Target, antibiotic biosynthesis monooxygenase from Streptomyces: MLAIRIHTERGESFERPALGFLSELVARIGADGDHFVIVERLTADPDEYIQVWHDEGEDYQLEHRAGSADRHFRTCLPAAAEVAAFMARWARGEKDWDSGAPWERLDFPPEPADAPALDPQGS

Starting nanobody, numbered sequentially along the chain: QLQLVESGGGLVQAGGSMRLSCAASGFSGARPIGWHRQAPGKQRELVAKILQSRPSYDDSVKGRFTISRDNTKNTVYLQMNSLKVEDTAVYYCAAAPSPFDDNFDYWGQGTQVTVSS

Co-folded model of the target and the binder:
Amino acid sequence: MLAIRIHTERGESFERPALGFLSELVARIGADGDHFVIVERLTADPDEYIQVWHDEGEDYQLEHRAGSADRHFRTCLPAAAEVAAFMARWARGEKDWDSGAPWERLDFPPEPADAPALDPQGS
Amino acid sequence: QLQLVESGGGLVQAGGSMRLSCAASGFSGARPIGWHRQAPGKQRELVAKILQSRPSYDDSVKGRFTISRDNTKNTVYLQMNSLKVEDTAVYYCAAAPSPFDDNFDYWGQGTQVTVSS
């Protein structure tokens, strides 16, 4: 039993599941209305999670956030079993869970500046 | 690779309608896309967001605004009807990191909407 919550595109939510069930969900996704699985820890940190997106016939897009926007990573993998293995190691809190995949850090631009005080309509 | 580009803003009379577009490419379908607005002197606020085909709205725009998504064009729209002067703001398209995290982390440049009386 893991201290995680799993969410699916179908609107399913599973709290404290067995790891085998996570693997079943990853193997299931790819069809209309069922493209993603998201796993979060039951801690108070909303910036720590792992998620996968899959369209049937394409690679899996696996992403994780490690506490902040500047620590957000993505990899593309060809097989559900490999995705499920990474997600399972992440769920267990294994130290080197992310070893063996070509993770890319995603860059995010700065937020836009505050809106101007003057209304352009005031011509 | 990641890109959010807003368009469609401008000047409109109160009671009028306007449609904003957000061209979004490179984002996983697991990331919600949202429209935010910031009026002069106010804090930026989430107006509407969409996860795939599931919209949600701030109470102030419910029944007047509609968010929608065209996956074939990778574009998210905000249809704004029955516009009020209070809707005047810069409107931003943004992507959230997950369905359960309203800390939007990728932002467009914004488009001005001005509603005249």
């Amino acid at each position: 039993m893991l201290a995680i919550r799993i969410h699916t595109e179908r609107g399913e939510s599973f709290e404290r599941p067995a790891l085998g069930f996570l693997s079943e969900l990853v193997a299931r996704i790819g069809a209309d209305g069922d493209h993603f699985v998201i796993v979060e820890r039951l801690t108070a940190d909303p910036d720590e999670y792992i998620q996968v997106w899959h369209d049937e016939g394409e690679d899996y897009q696996l992403e994780h956030r490690a506490g902040s926007a500047d620590r957000h990573f993505r990899t593309c993998l060809p097989a559900a079993a490999e995705v499920a293995a990474f997600m399972a190691r992440w769920a267990r809190g294994e130290k080197d869970w992310d070893s063996g995949a070509p993770w890319e850090r995603l860059d995010f631009p700065p937020e836009p500046a505050d809106a101007p005080a003057l209304d352009p309509q005031g011509s | 690779q990641l890109q959010l580009v807003e368009s469609g803003g401008g000047l409109v009379q109160a009671g009028g309608s306007m449609r904003l577009s957000c061209a979004a490419s490179g984002f996983s379908g697991a990331r919600p896309i949202g429209w935010h607005r910031q009026a002069p002197g106010k804090q930026r606020e989430l107006v509407a967001k969409i996860l795939q085909s599931r919209p949600s709205y701030d109470d102030s725009v419910k029944g007047r605004f509609t968010i929608s998504r065209d996956n074939t064009k990778n574009t998210v729209y905000l249809q704004m009807n029955s516009l009020k002067v209070e809707d005047t703001a810069v409107y931003y398209c943004a992507a959230a990191p997950s369905p359960f995290d309203d800390n939007f982390d990728y932002w467009g440049q914004g488009t001005q909407v001005t509603v005249s009386s």

All structures were predicted, and the binding outcomes were computed from them rather than measured.

## Design 1: Arg31His and Phe100Tyr

Arg31His with Phe100Tyr ranked better than the starting nanobody and became the baseline. In CDR1, Arg31 had formed a salt bridge with target Glu63 but lay near the like-charged target Arg65; histidine hydrogen-bonded to Glu63 without that apparent repulsion. In CDR3, Tyr100 kept phenylalanine's packing against target His7, adding a hydrogen bond to it and contact with target Ile38. The pose also shifted, and neither mutation could be credited alone.

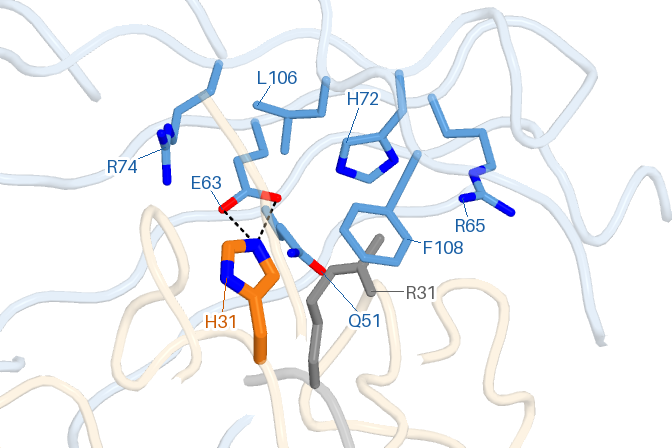
Arg31His, with the old side chain gray, the new one orange, and target residues including Glu63 and Arg65 blue. These views use one predicted model apiece and draw its polar contacts as dashes; the text goes by what most predictions agree on, which may be fewer bonds.

## Design 2: Ala30Asn and Ser98Gly

Predicted affinity was lower with Ala30Asn and Ser98Gly. CDR1 residue 30 stayed against target Trp53 and gained a hydrogen bond to target Glu63. In CDR3, glycine gave up serine's packing against target Tyr49 and its hydrogen bond to target Gln51, which may have outweighed that gain.

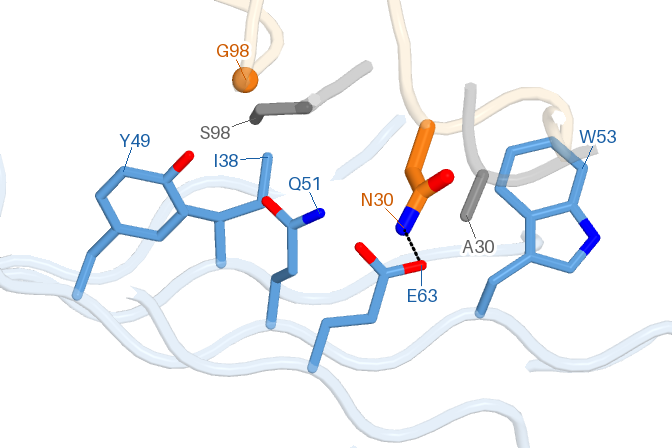
Ala30Asn and Ser98Gly with target Tyr49, Gln51, Trp53 and Glu63.

## Design 3: Pro99Val

Pro99Val ranked far worse than the baseline. This CDR3 proline had rested on a hydrophobic patch formed by target Phe36, Ile38 and Trp53. The variant could not be placed reliably on the target. Since valine is also hydrophobic, side-chain shape or loop conformation probably mattered.

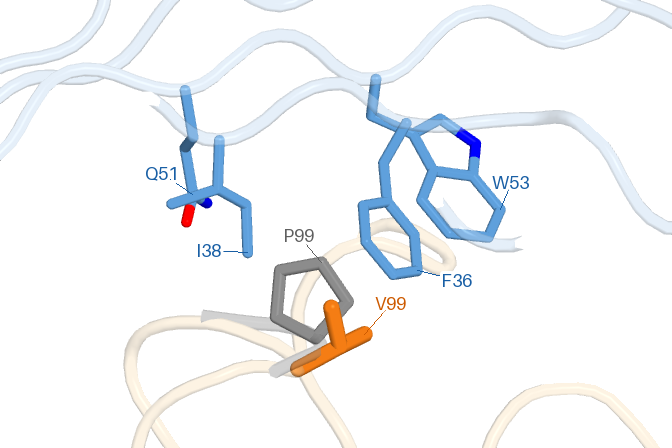
Pro99Val beside target Phe36, Ile38 and Trp53.

## Design 4: Ser98Tyr

Ser98Tyr was predicted to be damaging. Tyrosine lay against target Ile38 and Tyr49 and hydrogen-bonded to target Glu40, but serine's bond to target Gln51 was gone. A small polar group seemed to suit this spot better than a ring with more contacts.

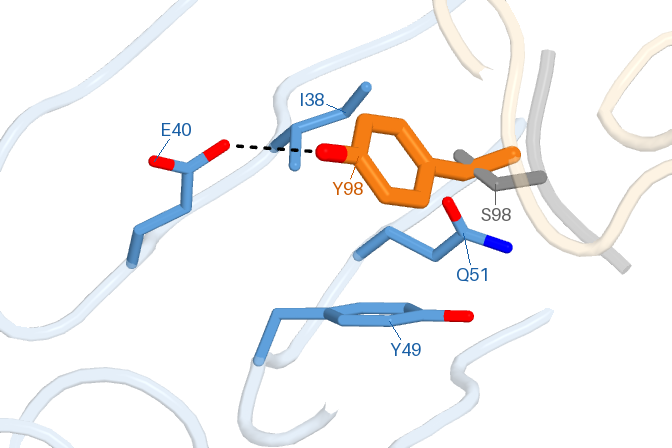
Ser98Tyr among target Ile38, Glu40, Tyr49 and Gln51.

## Design 5: Gly26Tyr and Gly29Leu

The CDR1 pair Gly26Tyr and Gly29Leu ranked worse. Tyr26 leaned on target Arg74 in place of glycine's backbone hydrogen bond, and Leu29 packed against target Trp53, which Gly29 had only grazed. Binder Leu2 also lost contact with target Leu106. The added bulk apparently did not repay these losses.

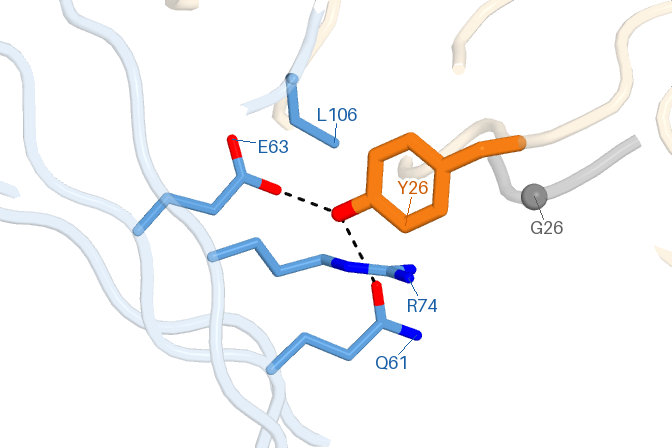
Gly26Tyr near target Arg74 and Leu106.

## Design 6: Pro97Trp and Tyr106Phe

Together, Pro97Trp and Tyr106Phe in CDR3 lowered predicted affinity. Trp97 kept the backbone hydrogen bond to target Gln51 and traded contact with target Arg65 for His72, Leu106 and Phe108. Phe106 stayed on target Phe108 and reached Pro109. Elsewhere, hydrogen bonds from binder Gly26 to target Arg74 and from binder Ser98 to Gln51 disappeared, perhaps because the large indole displaced the loops.

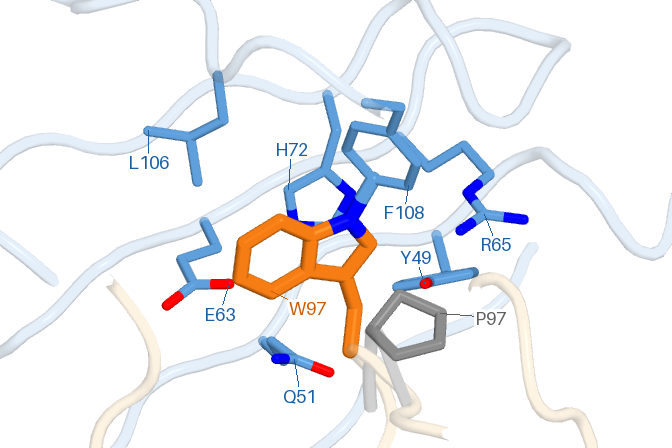
Pro97Trp with target Gln51, Arg65, His72, Leu106 and Phe108.

## Design 7: Gln52Asn

Gln52Asn was predicted to be advantageous and was carried into the baseline. This CDR2 residue remained against target Trp53, while its hydrogen bond moved from target Asp55 to Glu9. Binder Ser28 also gained contact with Trp53. The shorter amide may have fitted this pose more comfortably.

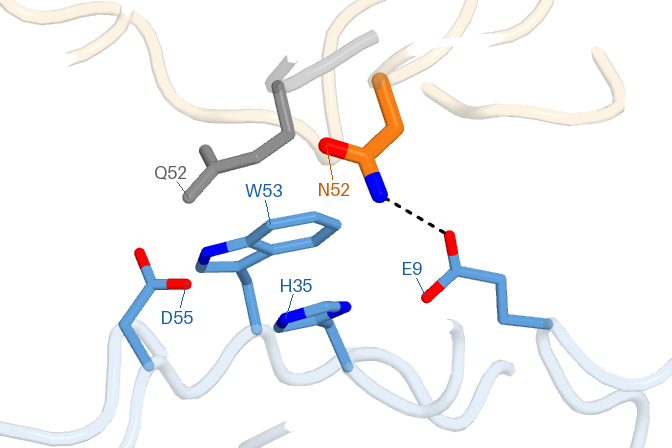
Gln52Asn near target Glu9, Trp53 and Asp55.

## Design 8: Asn52Arg

Asn52Arg ranked worse than the new baseline. Arginine touched target Glu9 but formed no salt bridge, despite their opposite charges. Losing asparagine's hydrogen bond to Glu9 and its packing against target Trp53 was the likely cost.

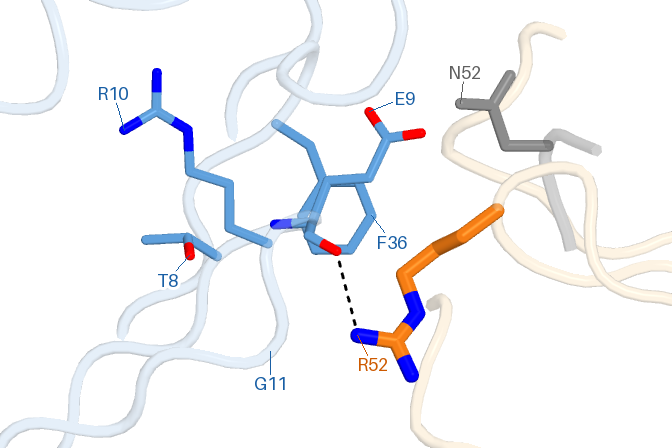
Asn52Arg near target Glu9, Arg10 and Phe36, with the old binder superimposed on the new pose.

## Design 9: Gly26Val and Tyr106Gln

With Gly26Val and Tyr106Gln, predicted affinity was much lower. Val26 lost the backbone hydrogen bond to target Arg74 and hardly reached that residue. Gln106 still met target Phe108, though without an aromatic ring. Either change could have contributed, and a new hydrogen bond from binder Asn52 to target His35 did not compensate.

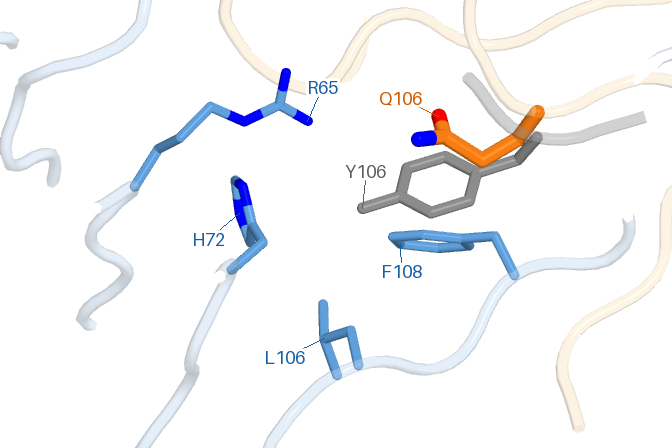
Tyr106Gln with target Arg65, His72 and Phe108.

## Design 10: Ala30Ser and Pro99Leu

Ala30Ser plus Pro99Leu ranked far worse. In the baseline, Ala30 contacted target Trp53, and Pro99 contacted target Phe36 and Ile38. The new complex was too uncertain to interpret. Its resemblance to the Pro99Val result pointed to position 99, although Ala30Ser could not be excluded.

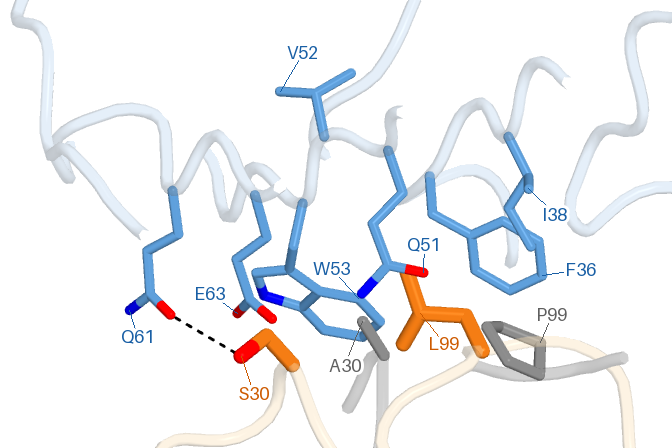
Pro99Leu and Ala30Ser with target Phe36, Ile38 and Trp53.

## Design 11: Ser98Asp

Ser98Asp was predicted to be severely damaging. Aspartate kept the contact with target Tyr49 and hydrogen-bonded to it, but lost the bond to target Gln51. Partly burying a negative charge on an already acidic target may explain the size of the drop.

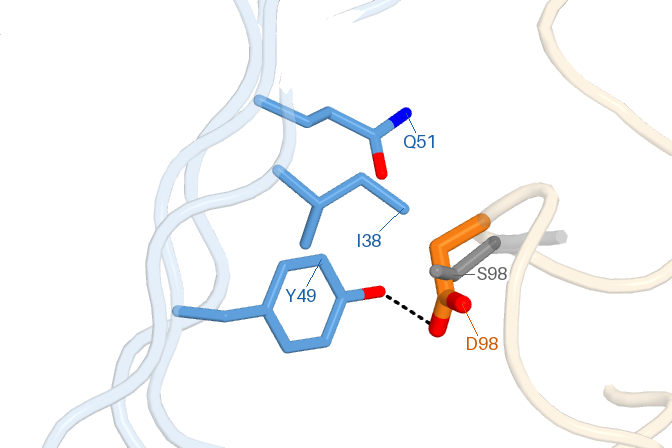
Ser98Asp beside target Ile38, Tyr49 and Gln51.

## Design 12: Tyr106Gln

On its own, Tyr106Gln ranked worse. Glutamine touched target Phe108 and Pro109, but probably replaced tyrosine's aromatic packing on Phe108 poorly. Binder Ser28 also left target Trp53 and bonded to target Gln61. The drop was smaller than in design 9, suggesting that Gly26Val had added its own penalty there.

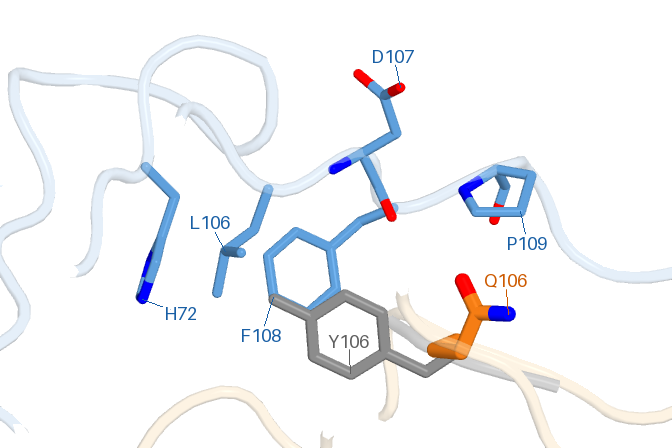
Tyr106Gln beside target Phe108 and Pro109.

## Design 13: Gly29Phe and Ser98Val

Predicted affinity fell sharply with Gly29Phe and Ser98Val. Phe29 gained packing against target Trp53, while Val98 stayed on target Tyr49 but had no hydroxyl to bond with target Gln51. Framework Arg44 also lost its hydrogen bond to the backbone of target Ala113. The result echoed earlier Ser98 replacements, without isolating either mutation.

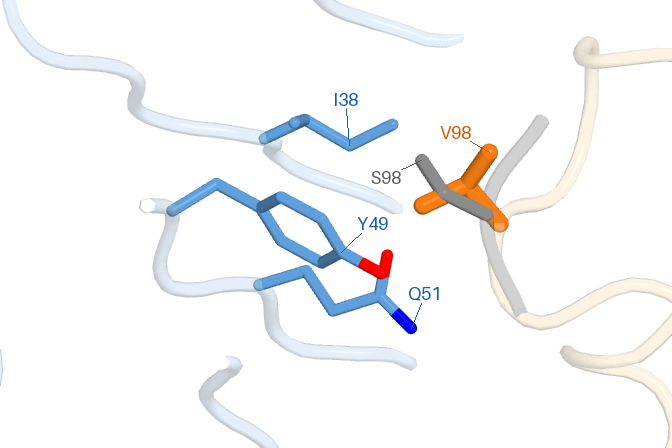
Ser98Val with target Ile38, Tyr49 and Gln51.

## Design 14: Gly29Ser and Tyr106Phe

The combination of Gly29Ser and Tyr106Phe ranked worse. Ser29 settled against target Trp53 as binder Ser28 lost that contact, and Phe106 touched target Pro109 as well as Phe108. These modest exchanges did not clearly explain the result.

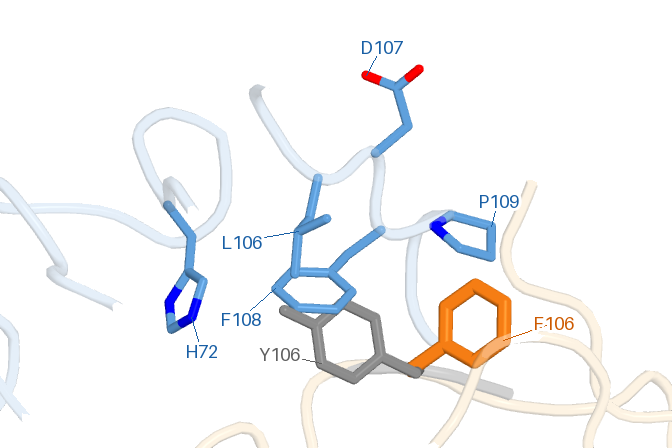
Tyr106Phe near target Phe108 and Pro109.

## Design 15: His31Arg and Pro99Tyr

His31Arg and Pro99Tyr gave higher predicted affinity, and both entered the baseline. Arg31 restored the salt bridge with target Glu63, now without a close approach to target Arg65. Where proline had touched target Phe36 and Ile38, Tyr99 packed against Phe36, Gln51 and Trp53 and made a backbone hydrogen bond to Gln51.

Binder Ser28 and Ser98 gained hydrogen bonds to target Arg74 and Tyr49, respectively, while binder Asn52 lost its bond to target Glu9. A flat ring may suit this aromatic patch better than branched valine or leucine, though Pro99Tyr was not tested alone.

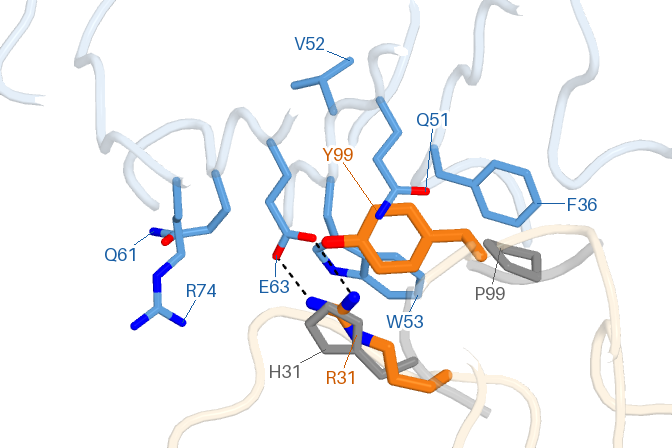
Pro99Tyr and His31Arg with target Phe36, Gln51, Trp53 and Glu63.

## Design 16: Gly26Ala

Gly26Ala was predicted to be damaging. Adding just a methyl group removed the backbone hydrogen bond to target Arg74, and binder Ser28 switched its bond from Arg74 to target Glu63. Tyrosine and valine had also lost the backbone bond, so it may require a conformation that glycine adopts most easily.

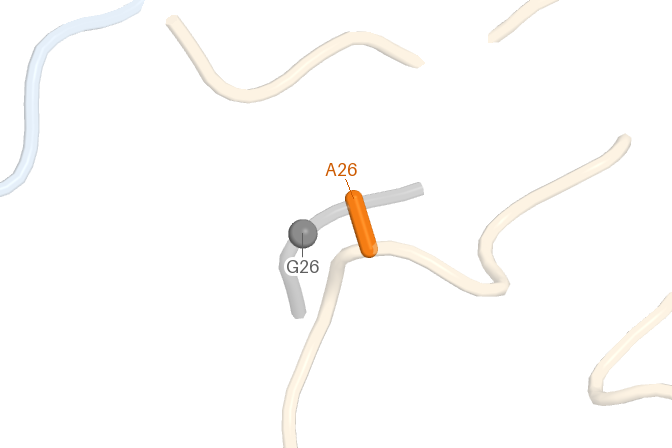
Gly26Ala, with no target residue near enough to be drawn.

## Design 17: Gly29Ile and Tyr99Asn

Gly29Ile with Tyr99Asn ranked far worse. Gly29 had only brushed target Trp53, whereas Tyr99 had covered target Phe36, Gln51 and Trp53. No dependable binding geometry emerged. Replacing the ring with a small amide was a plausible cause, but bulk at position 29 may also have mattered.

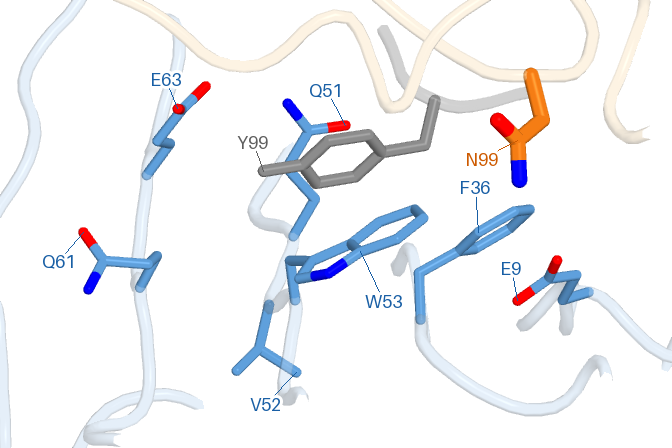
Tyr99Asn near target Phe36, Gln51 and Trp53, with the variant superimposed on the earlier design's pose.

## Design 18: Asn52Gln and Pro97Gly

Asn52Gln and Pro97Gly ranked better, and both were kept. Asn52 had by now scarcely reached target Glu9 and Phe36, and the longer glutamine packed against both. Gly97 gave up proline's contact with target Arg65 but added a backbone hydrogen bond to target Tyr49 alongside the one to Gln51, perhaps helped by a freer backbone. The mutations were not separated, so the contrast with design 7 only hinted that the best amide length depends on the surrounding loops.

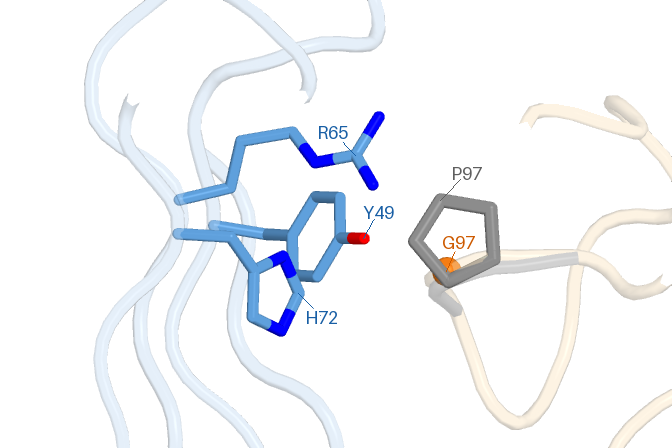
Pro97Gly with target Tyr49, Arg65 and His72.

## Final sequence and target preferences

Design 18 was the best overall and ranked far better than the start: QLQLVESGGGLVQAGGSMRLSCAASGFSGARPIGWHRQAPGKQRELVAKILQSRPSYDDSVKGRFTISRDNTKNTVYLQMNSLKVEDTAVYYCAAAGSYYDDNFDYWGQGTQVTVSS

Positions 31 and 52 had returned to their starting residues, leaving Pro97Gly, Pro99Tyr and Phe100Tyr as the net mutations.

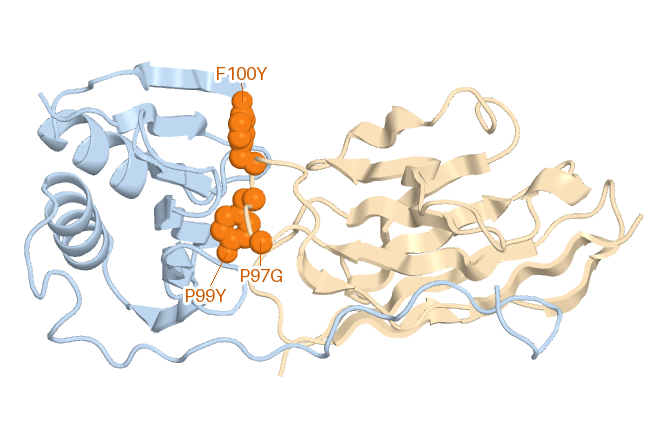
The whole final complex, with the target pale blue, the binder pale orange and side chains that differ from the start as orange spheres.

In CDR3, the predictions favored glycine at 97 and serine at 98, beside target Tyr49 and Gln51, followed by tyrosines at 99 and 100 covering target His7, Phe36, Ile38 and Trp53. They also favored binder Tyr106 against target Phe108, Gly26 for its backbone bond to target Arg74, an amide at 52, and a partner for target Glu63 at 31. Binder Asp105 paired with target Arg65, and framework Gln38, Arg44, Tyr92 and Trp107 held the target's Glu111 to Ala115 stretch, though none of these was varied.

The predictions disfavored side chains at 26, arginine at 52, and every replacement tried for Ser98 or Tyr106, notably aspartate at 98. Designs with valine, leucine or asparagine at 99 ranked far worse, with only valine tested alone. Tryptophan at 97 and side chains at 29 also looked best avoided, on the evidence of paired mutations only.